Student: The target is the Inovirus-type Gp2 protein from Alteromonadales: MSKYSTTSEYIIVDKEIWSINAGYSNAGYPLAIYTKPMKAIINQLNAMTKQYSRVLVVRFDLHLEEHTGNNEQLSKFIKLFFKRLRARYKLNDIGYAWCREHERSKQQHYHMAIFIEGRKIRTPFSLWEMIQDAWWFVQGGHMTMIPYRMVKRDDFQSRQDAIYHLSYLAKTRGKGYRPMQTKDYSNSRLK

The starting minibinder is: NDEDVRFFDRVLDRPMRNFNYFLGTLNGEQMRLLREYFDRIYALYDRLEALPDDAYREADRLKRRAQEALDEIEAYFDRYGRWLRRHGL

Computed backbone of the complex, before any changes:
């Protein structure tokens, strides 16, 4: 059994209990969630809600047209997109998390979430355009829009719903253990 | 005031749930319809926040306009959802 995963439907972070989506296979056995990435996602969302009364959680997938053994296109995308985002808006903090899936398939893709001050950016529509433009610019490929959430600091259910859906980024299914030189996940370092 | 904030949260949350539910089936015109709805609601919300606390008649007028827009967009997505189900989608 991996020391870094759980099949529990719950996770505890800083004495708070959160429902997470471990899910079940088609055969009915429970699936697993990597605990370290899941706690990091929750910590980054919590850092944003500590600072802001509203946090826009924008989920998207980035499809890499030409497969690679590294995350260089993603790194270029993050640098470019965040530069453009900061230039267009007055943002202090941007939270994020991503994971890489399907390395053994002919098509790599990333599942990514960003956490942004929800009073400055209230809907994802312009962000999805900026994300696709930046991903094309770094010669990555196509972006897929995924349902978004507005998290309200004083609404526990909105926080729980977001965390439950963000669990997808921490699922063990579809991710392989790799040599240490290539990351399968990462996140922002907001405090 | 807090009642006004809770009203606009509802007006924003319900269409967001519809958008998320239908996202994979929406075409560009439907996406534009939703974008226009949210732009309109946030404009009404900003006007409401700028009102004096005792401007009850104008606040009610703005909330009625927001409610009418909500009723319209929800009726649209109720019909769209029924259409999808009838066509096995």

Tutor: All structures and binding outcomes here are computed, not measured.

Student: On the binder, D13 forms a salt bridge with target K152, F19 rests against target F125, W128 and Y148, and Y42 against target R122. How does the D13T, F19N, Y42H variant bind compared with the start?

Tutor: Far more weakly, by prediction, with no reliable bound arrangement. Taking a ring from an aromatic cluster is a plausible cause, but the three changes can't be separated. The start remains the working design.

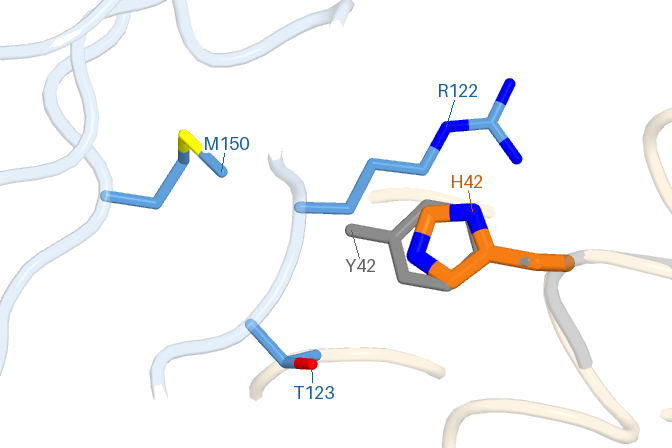
Y42H overlaid on the earlier pose, with the old side chain gray, the new one orange, and target R122, T123 and M150 blue. Throughout, dashed lines are the polar contacts of just the one model drawn; the text goes by what most predictions agree on, which may be fewer bonds.

Student: Binder N20, in helix 1, lies against target P147 and hydrogen bonds to the backbone of Y148. Does N20E make a better or a worse binder?

Tutor: A much worse one is predicted, and its placement is uncertain. Asparagine's amide can both donate and accept hydrogen bonds. Glutamate is longer, charged and only accepts, so it probably suits that backbone poorly.

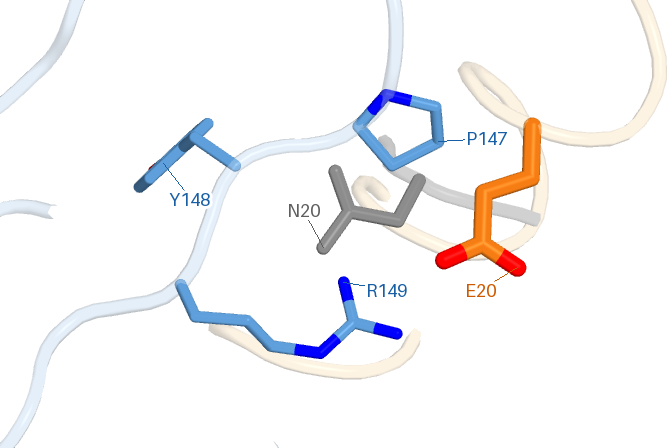
N20E beside target P147, Y148 and R149.

Student: L89, in the loop ending the binder, has no lasting target contact. Say we introduce L89R. Gain, loss, or no real change?

Tutor: A predicted gain, so L89R joins the working design. The arginine makes no lasting contact either, which leaves the improvement unexplained by the interface.

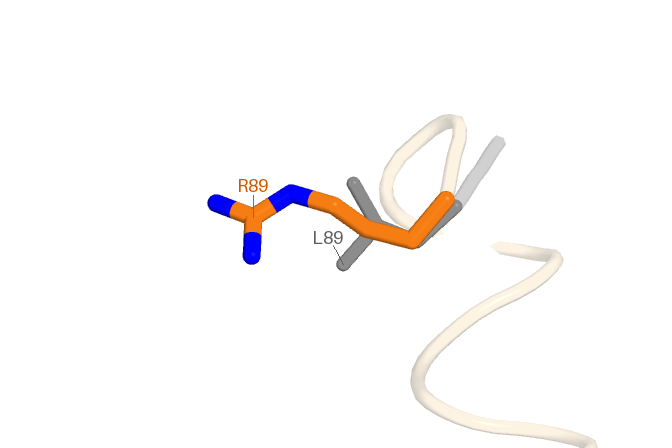
L89R, with no target residue near enough to draw.

Student: R35, in the binder's helix 2, leans on target F125, hydrogen bonds to S126 and forms a salt bridge with E129. How would R35D change engagement?

Tutor: It weakens modelled engagement sharply, leaving no trustworthy complex. Aspartate is probably too short to span those partners, and it puts a negative charge near the target's acidic E129. We keep R35.

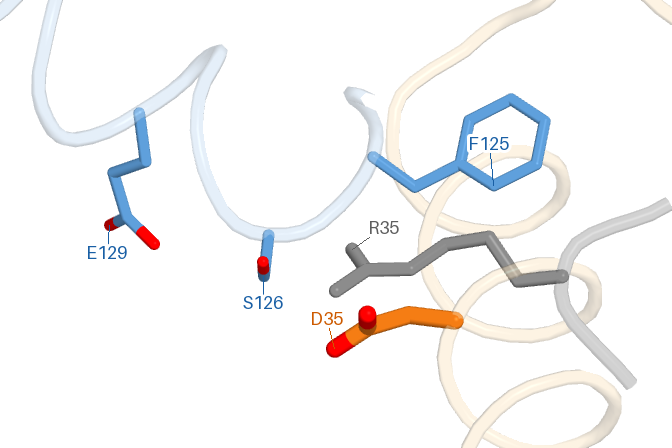
R35D with target F125, S126 and E129.

Student: Binder M16, in helix 1, sits against target Y148 and R149. Which direction does binding move with M16E?

Tutor: Downward, in the prediction, so the working design stands. Glutamate only grazes target Y148, and binder D13 loses its bridge to target K152. Binder N20 and L23 gain contacts with target Y148 and W128 respectively, apparently too little to compensate in this variant.

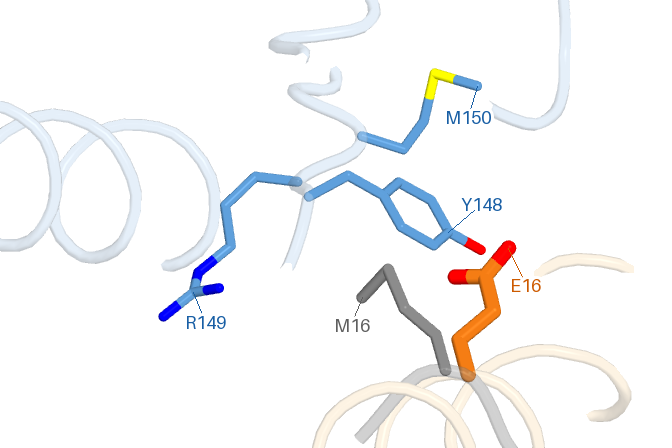
M16E near target Y148, R149 and M150.

Student: Binder Y42, in helix 2, lies against target R122. How does the Y42E variant bind compared with the working design?

Tutor: It is expected to bind far more weakly, and it finds no dependable position. Glutamate could in principle pair with arginine, but this spot seems to favor the broad surface of a ring. Y42 stays.

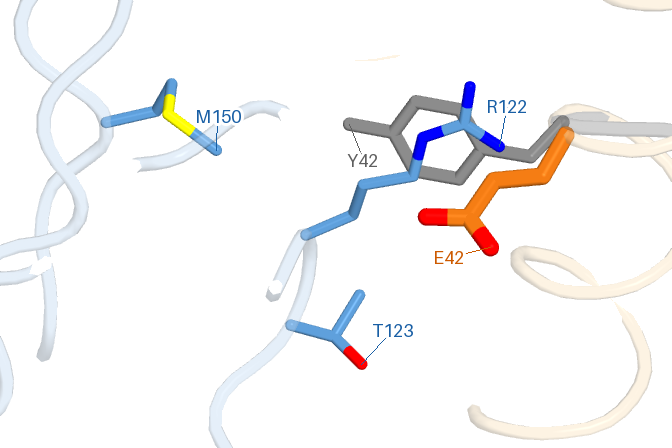
Y42E overlaid on the earlier pose, with target R122, T123 and M150.

Student: Back to binder M16 and its contacts with target Y148 and R149. Is the binder better or worse with M16A?

Tutor: Much worse, as computed, so we leave it out. The complex is too uncertain to read, but alanine's lone methyl group presumably cannot reach the surface methionine covers.

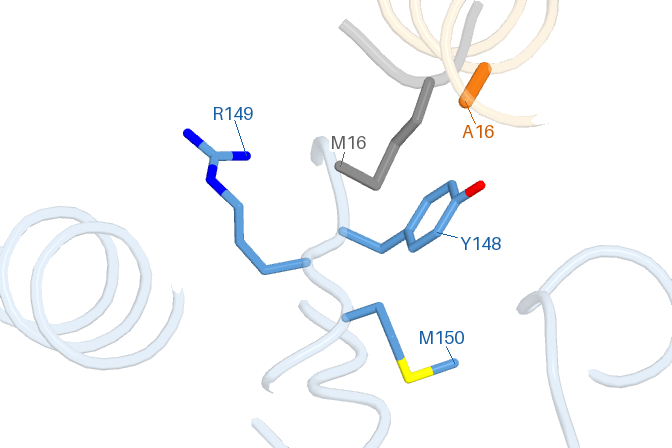
M16A beside target Y148, R149 and M150.

Student: Say we combine M16E, R47E and A59K. Binder M16 meets target Y148 and R149, while R47 in helix 2 and A59 in helix 3 have no persistent target partners. Gain, loss, or no real change?

Tutor: A large predicted gain, and all three enter the working design. E16 only brushes target Y148 and M150, and E47 and K59 have no persistent partners. Binder N20 again picks up target Y148, and binder L23 target W128, this time with no salt bridge lost. Since M16E alone is unfavorable, one or both companions probably matter, perhaps through charge balance or helix stability. The contacts don't reveal how.

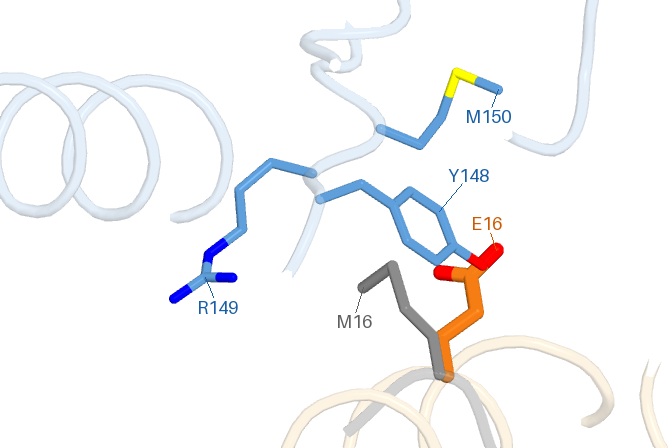
M16E in the combined variant, with target Y148, R149 and M150.

Student: Binder V5 skims target R54, binder D9 forms salt bridges with target R54 and K152, and binder M31 nestles against target F125 and M145. How would V5Q, D9Y and M31V together change engagement?

Tutor: They greatly weaken predicted engagement, with no credible docking, and are dropped. D9Y removes an acid facing two basic residues, while M31V puts a shorter, branched side chain at a hydrophobic patch. Either could be responsible, and V5Q may contribute.

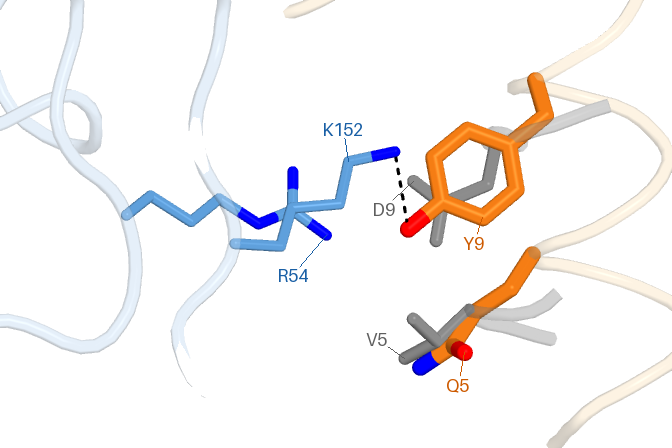
D9Y and V5Q with target R54 and K152.

Student: Along the binder's helix 2, R35 engages target F125, S126 and E129, while D46 and E49 form salt bridges with target R122 and R119 respectively. Which way does binding move with R35K, D46I and E49S?

Tutor: Steeply downward, by prediction, so none is kept. No clear complex emerges. Lysine retains the charge but lacks arginine's flat hydrogen-bonding group, and two acids facing target arginines disappear. The cost could lie with any of them.

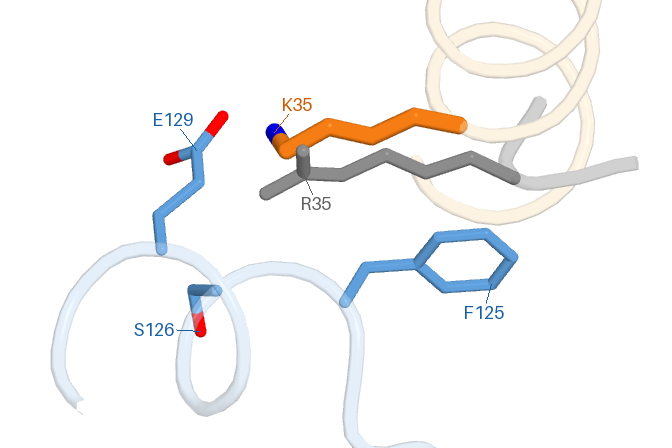
R35K near target F125, S126 and E129.

Student: Binder L34, in helix 2, makes only glancing contact with target F125. How does the L34F variant compare with the working design?

Tutor: It is predicted to bind more tightly, and L34F is carried forward. The contact with target F125 is still glancing, and binder L23 loses target W128, so the contacts don't explain the gain. The larger side chain might help the binder's own helices pack.

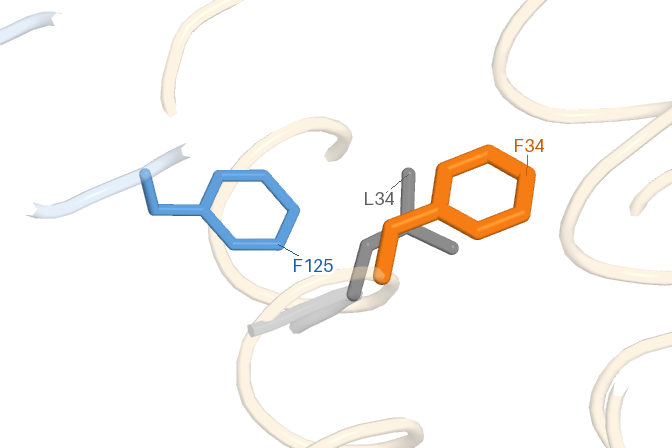
L34F beside target F125.

Student: Binder D9 pairs with target R54 and K152, binder L23 covers target M145, I146 and P147, and binder F38 meets target T123 and F125. Do D9A, L23G and F38I make a better or a worse binder?

Tutor: A far worse one in the modelling, without a settled position, so we keep all three residues. The changes remove a charge, a hydrophobic side chain and a ring, and glycine tends to loosen helices. Each may hurt, but their shares are unknown.

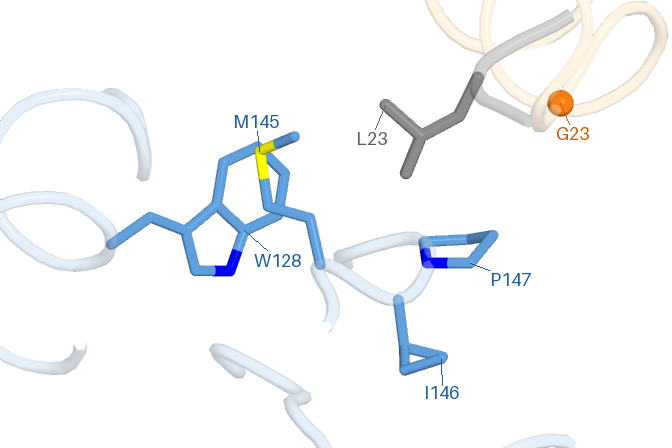
L23G overlaid on the earlier pose, with target W128, M145, I146 and P147.

Student: Binder E49 now only brushes target R119. Say we make E49D. Gain, loss, or no real change?

Tutor: No real change is predicted, and E49 stays. The shorter aspartate holds no regular target contact, which suggests that this light touch contributes little.

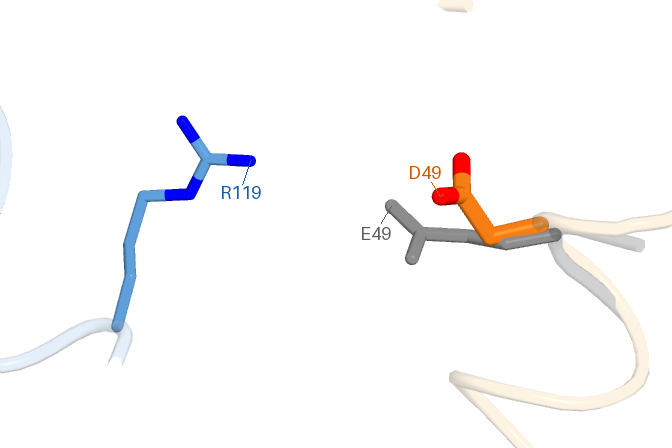
E49D with target R119.

Student: Binder D46 has its salt bridge with target R122. How would D46I alone change engagement?

Tutor: It weakens computed engagement severely, and the binder can't be placed reliably. Isoleucine cannot pair with arginine, so the lost bridge is the likely cause. This change might also suffice to explain the R35K, D46I, E49S result, leaving lysine at 35 an open question. We keep D46.

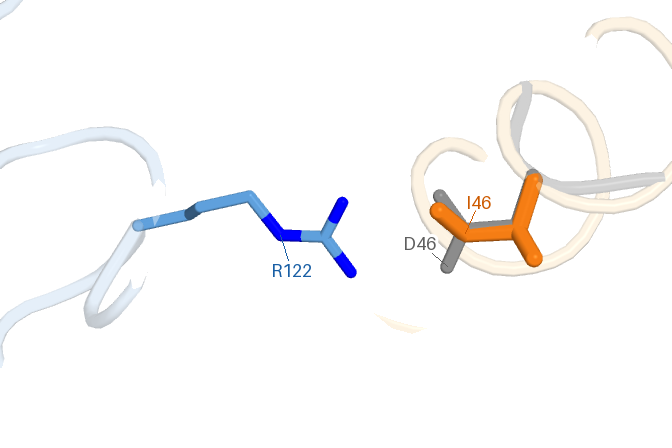
D46I overlaid on the earlier pose, with target R122.

Student: On the binder, E16 now rests on target Y148, R35 engages target F125, S126 and E129, and F38 meets target T123 and F125. Which direction does binding move with E16Q, R35A and F38W?

Tutor: Far downward, as predicted, with no convincing bound structure, so the working design holds. Alanine gives up arginine's reach and charge, which fits the R35D result. Tryptophan may also crowd its site, but no change is isolated here.

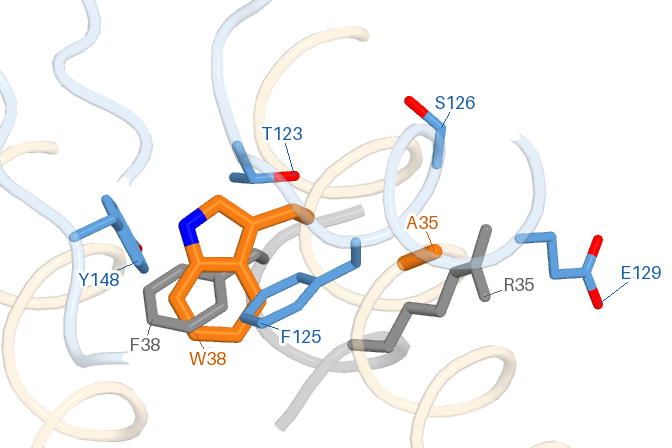
F38W and R35A with target T123, F125, S126, E129 and Y148.

Student: Binder E16 lies on target Y148, while binder K59 and R89 have no lasting target contacts. How does the variant with the reversions E16M, K59A and R89L bind?

Tutor: About as well as the working design, by prediction, so they aren't adopted. Methionine also lies on target Y148, and A59 and L89 lack regular partners. This variant differs from the start only by L34F and R47E, hinting that R47E matters in the earlier combination, though it is never tested alone.

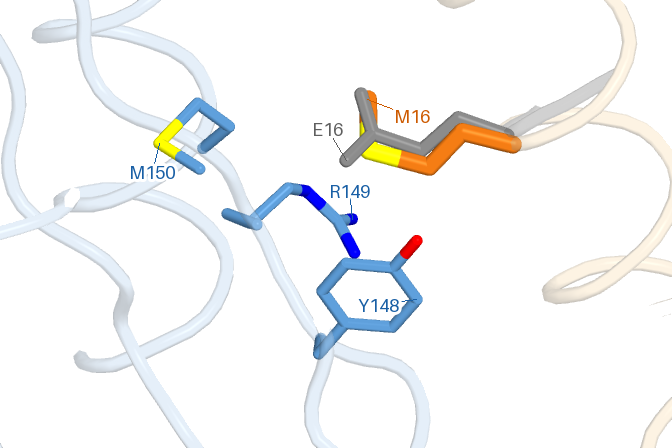
E16M near target Y148, R149 and M150.

Student: With binder E16 against target Y148, does reversing the charge through E16R make a better or a worse binder?

Tutor: Neither; predicted binding stays comparable, and E16 remains. Arginine lies against target Y148 and M150. In this background, a side chain long enough to reach the tyrosine seems more important than its charge.

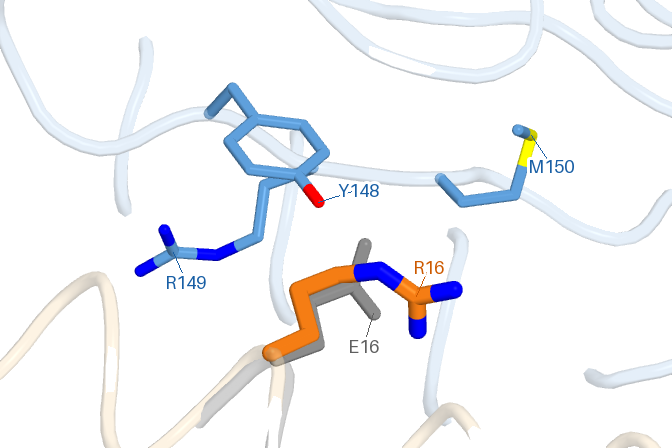
E16R beside target Y148, R149 and M150.

Student: Which design is best overall?

Tutor: The working design with M16E, L34F, R47E, A59K and L89R. It is predicted to bind far better than the start, with a confidently modelled interface: NDEDVRFFDRVLDRPERNFNYFLGTLNGEQMRLFREYFDRIYALYDELEALPDDAYREKDRLKRRAQEALDEIEAYFDRYGRWLRRHGR

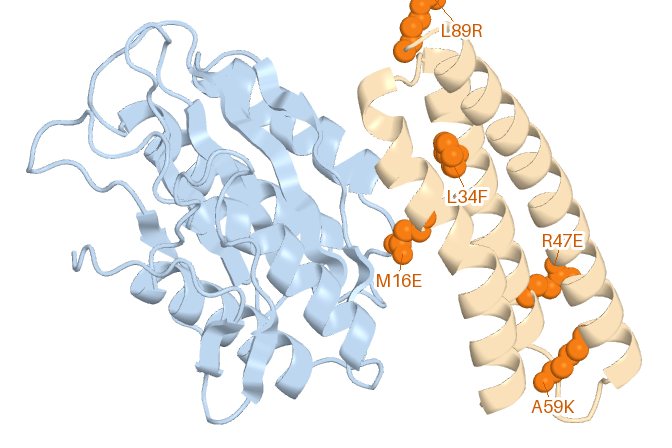
The final complex, with the target pale blue, the binder pale orange, and side chains that differ from the start as orange spheres.

Student: What does this target want from a binder?

Tutor: The predictions favor a hydrophobic center. Binder F19 supplies a ring for target F125, W128 and Y148, and binder F38 another for target T123 and F125. The nonpolar binder residues L23 and M31 cover the patch around target M145. These four are changed only in combinations, so their individual importance is inferred.

Around that center, single changes support an amide at binder 20 for the backbone of target Y148, arginine at 35 for target S126 and E129, and a ring at 42 plus an acid at 46 for target R122. An acid at binder 9 complements target R54 and K152, though it is never tested separately.

Binder position 16 favors a long side chain against target Y148, with glutamate's value depending on the surrounding sequence. Phenylalanine at 34 and changes away from the interface can improve predicted binding, for reasons the contacts leave unclear. The predictions argue against acids at binder 20, 35 or 42, alanine at 16, isoleucine at 46, and combinations that strip the hydrophobic center.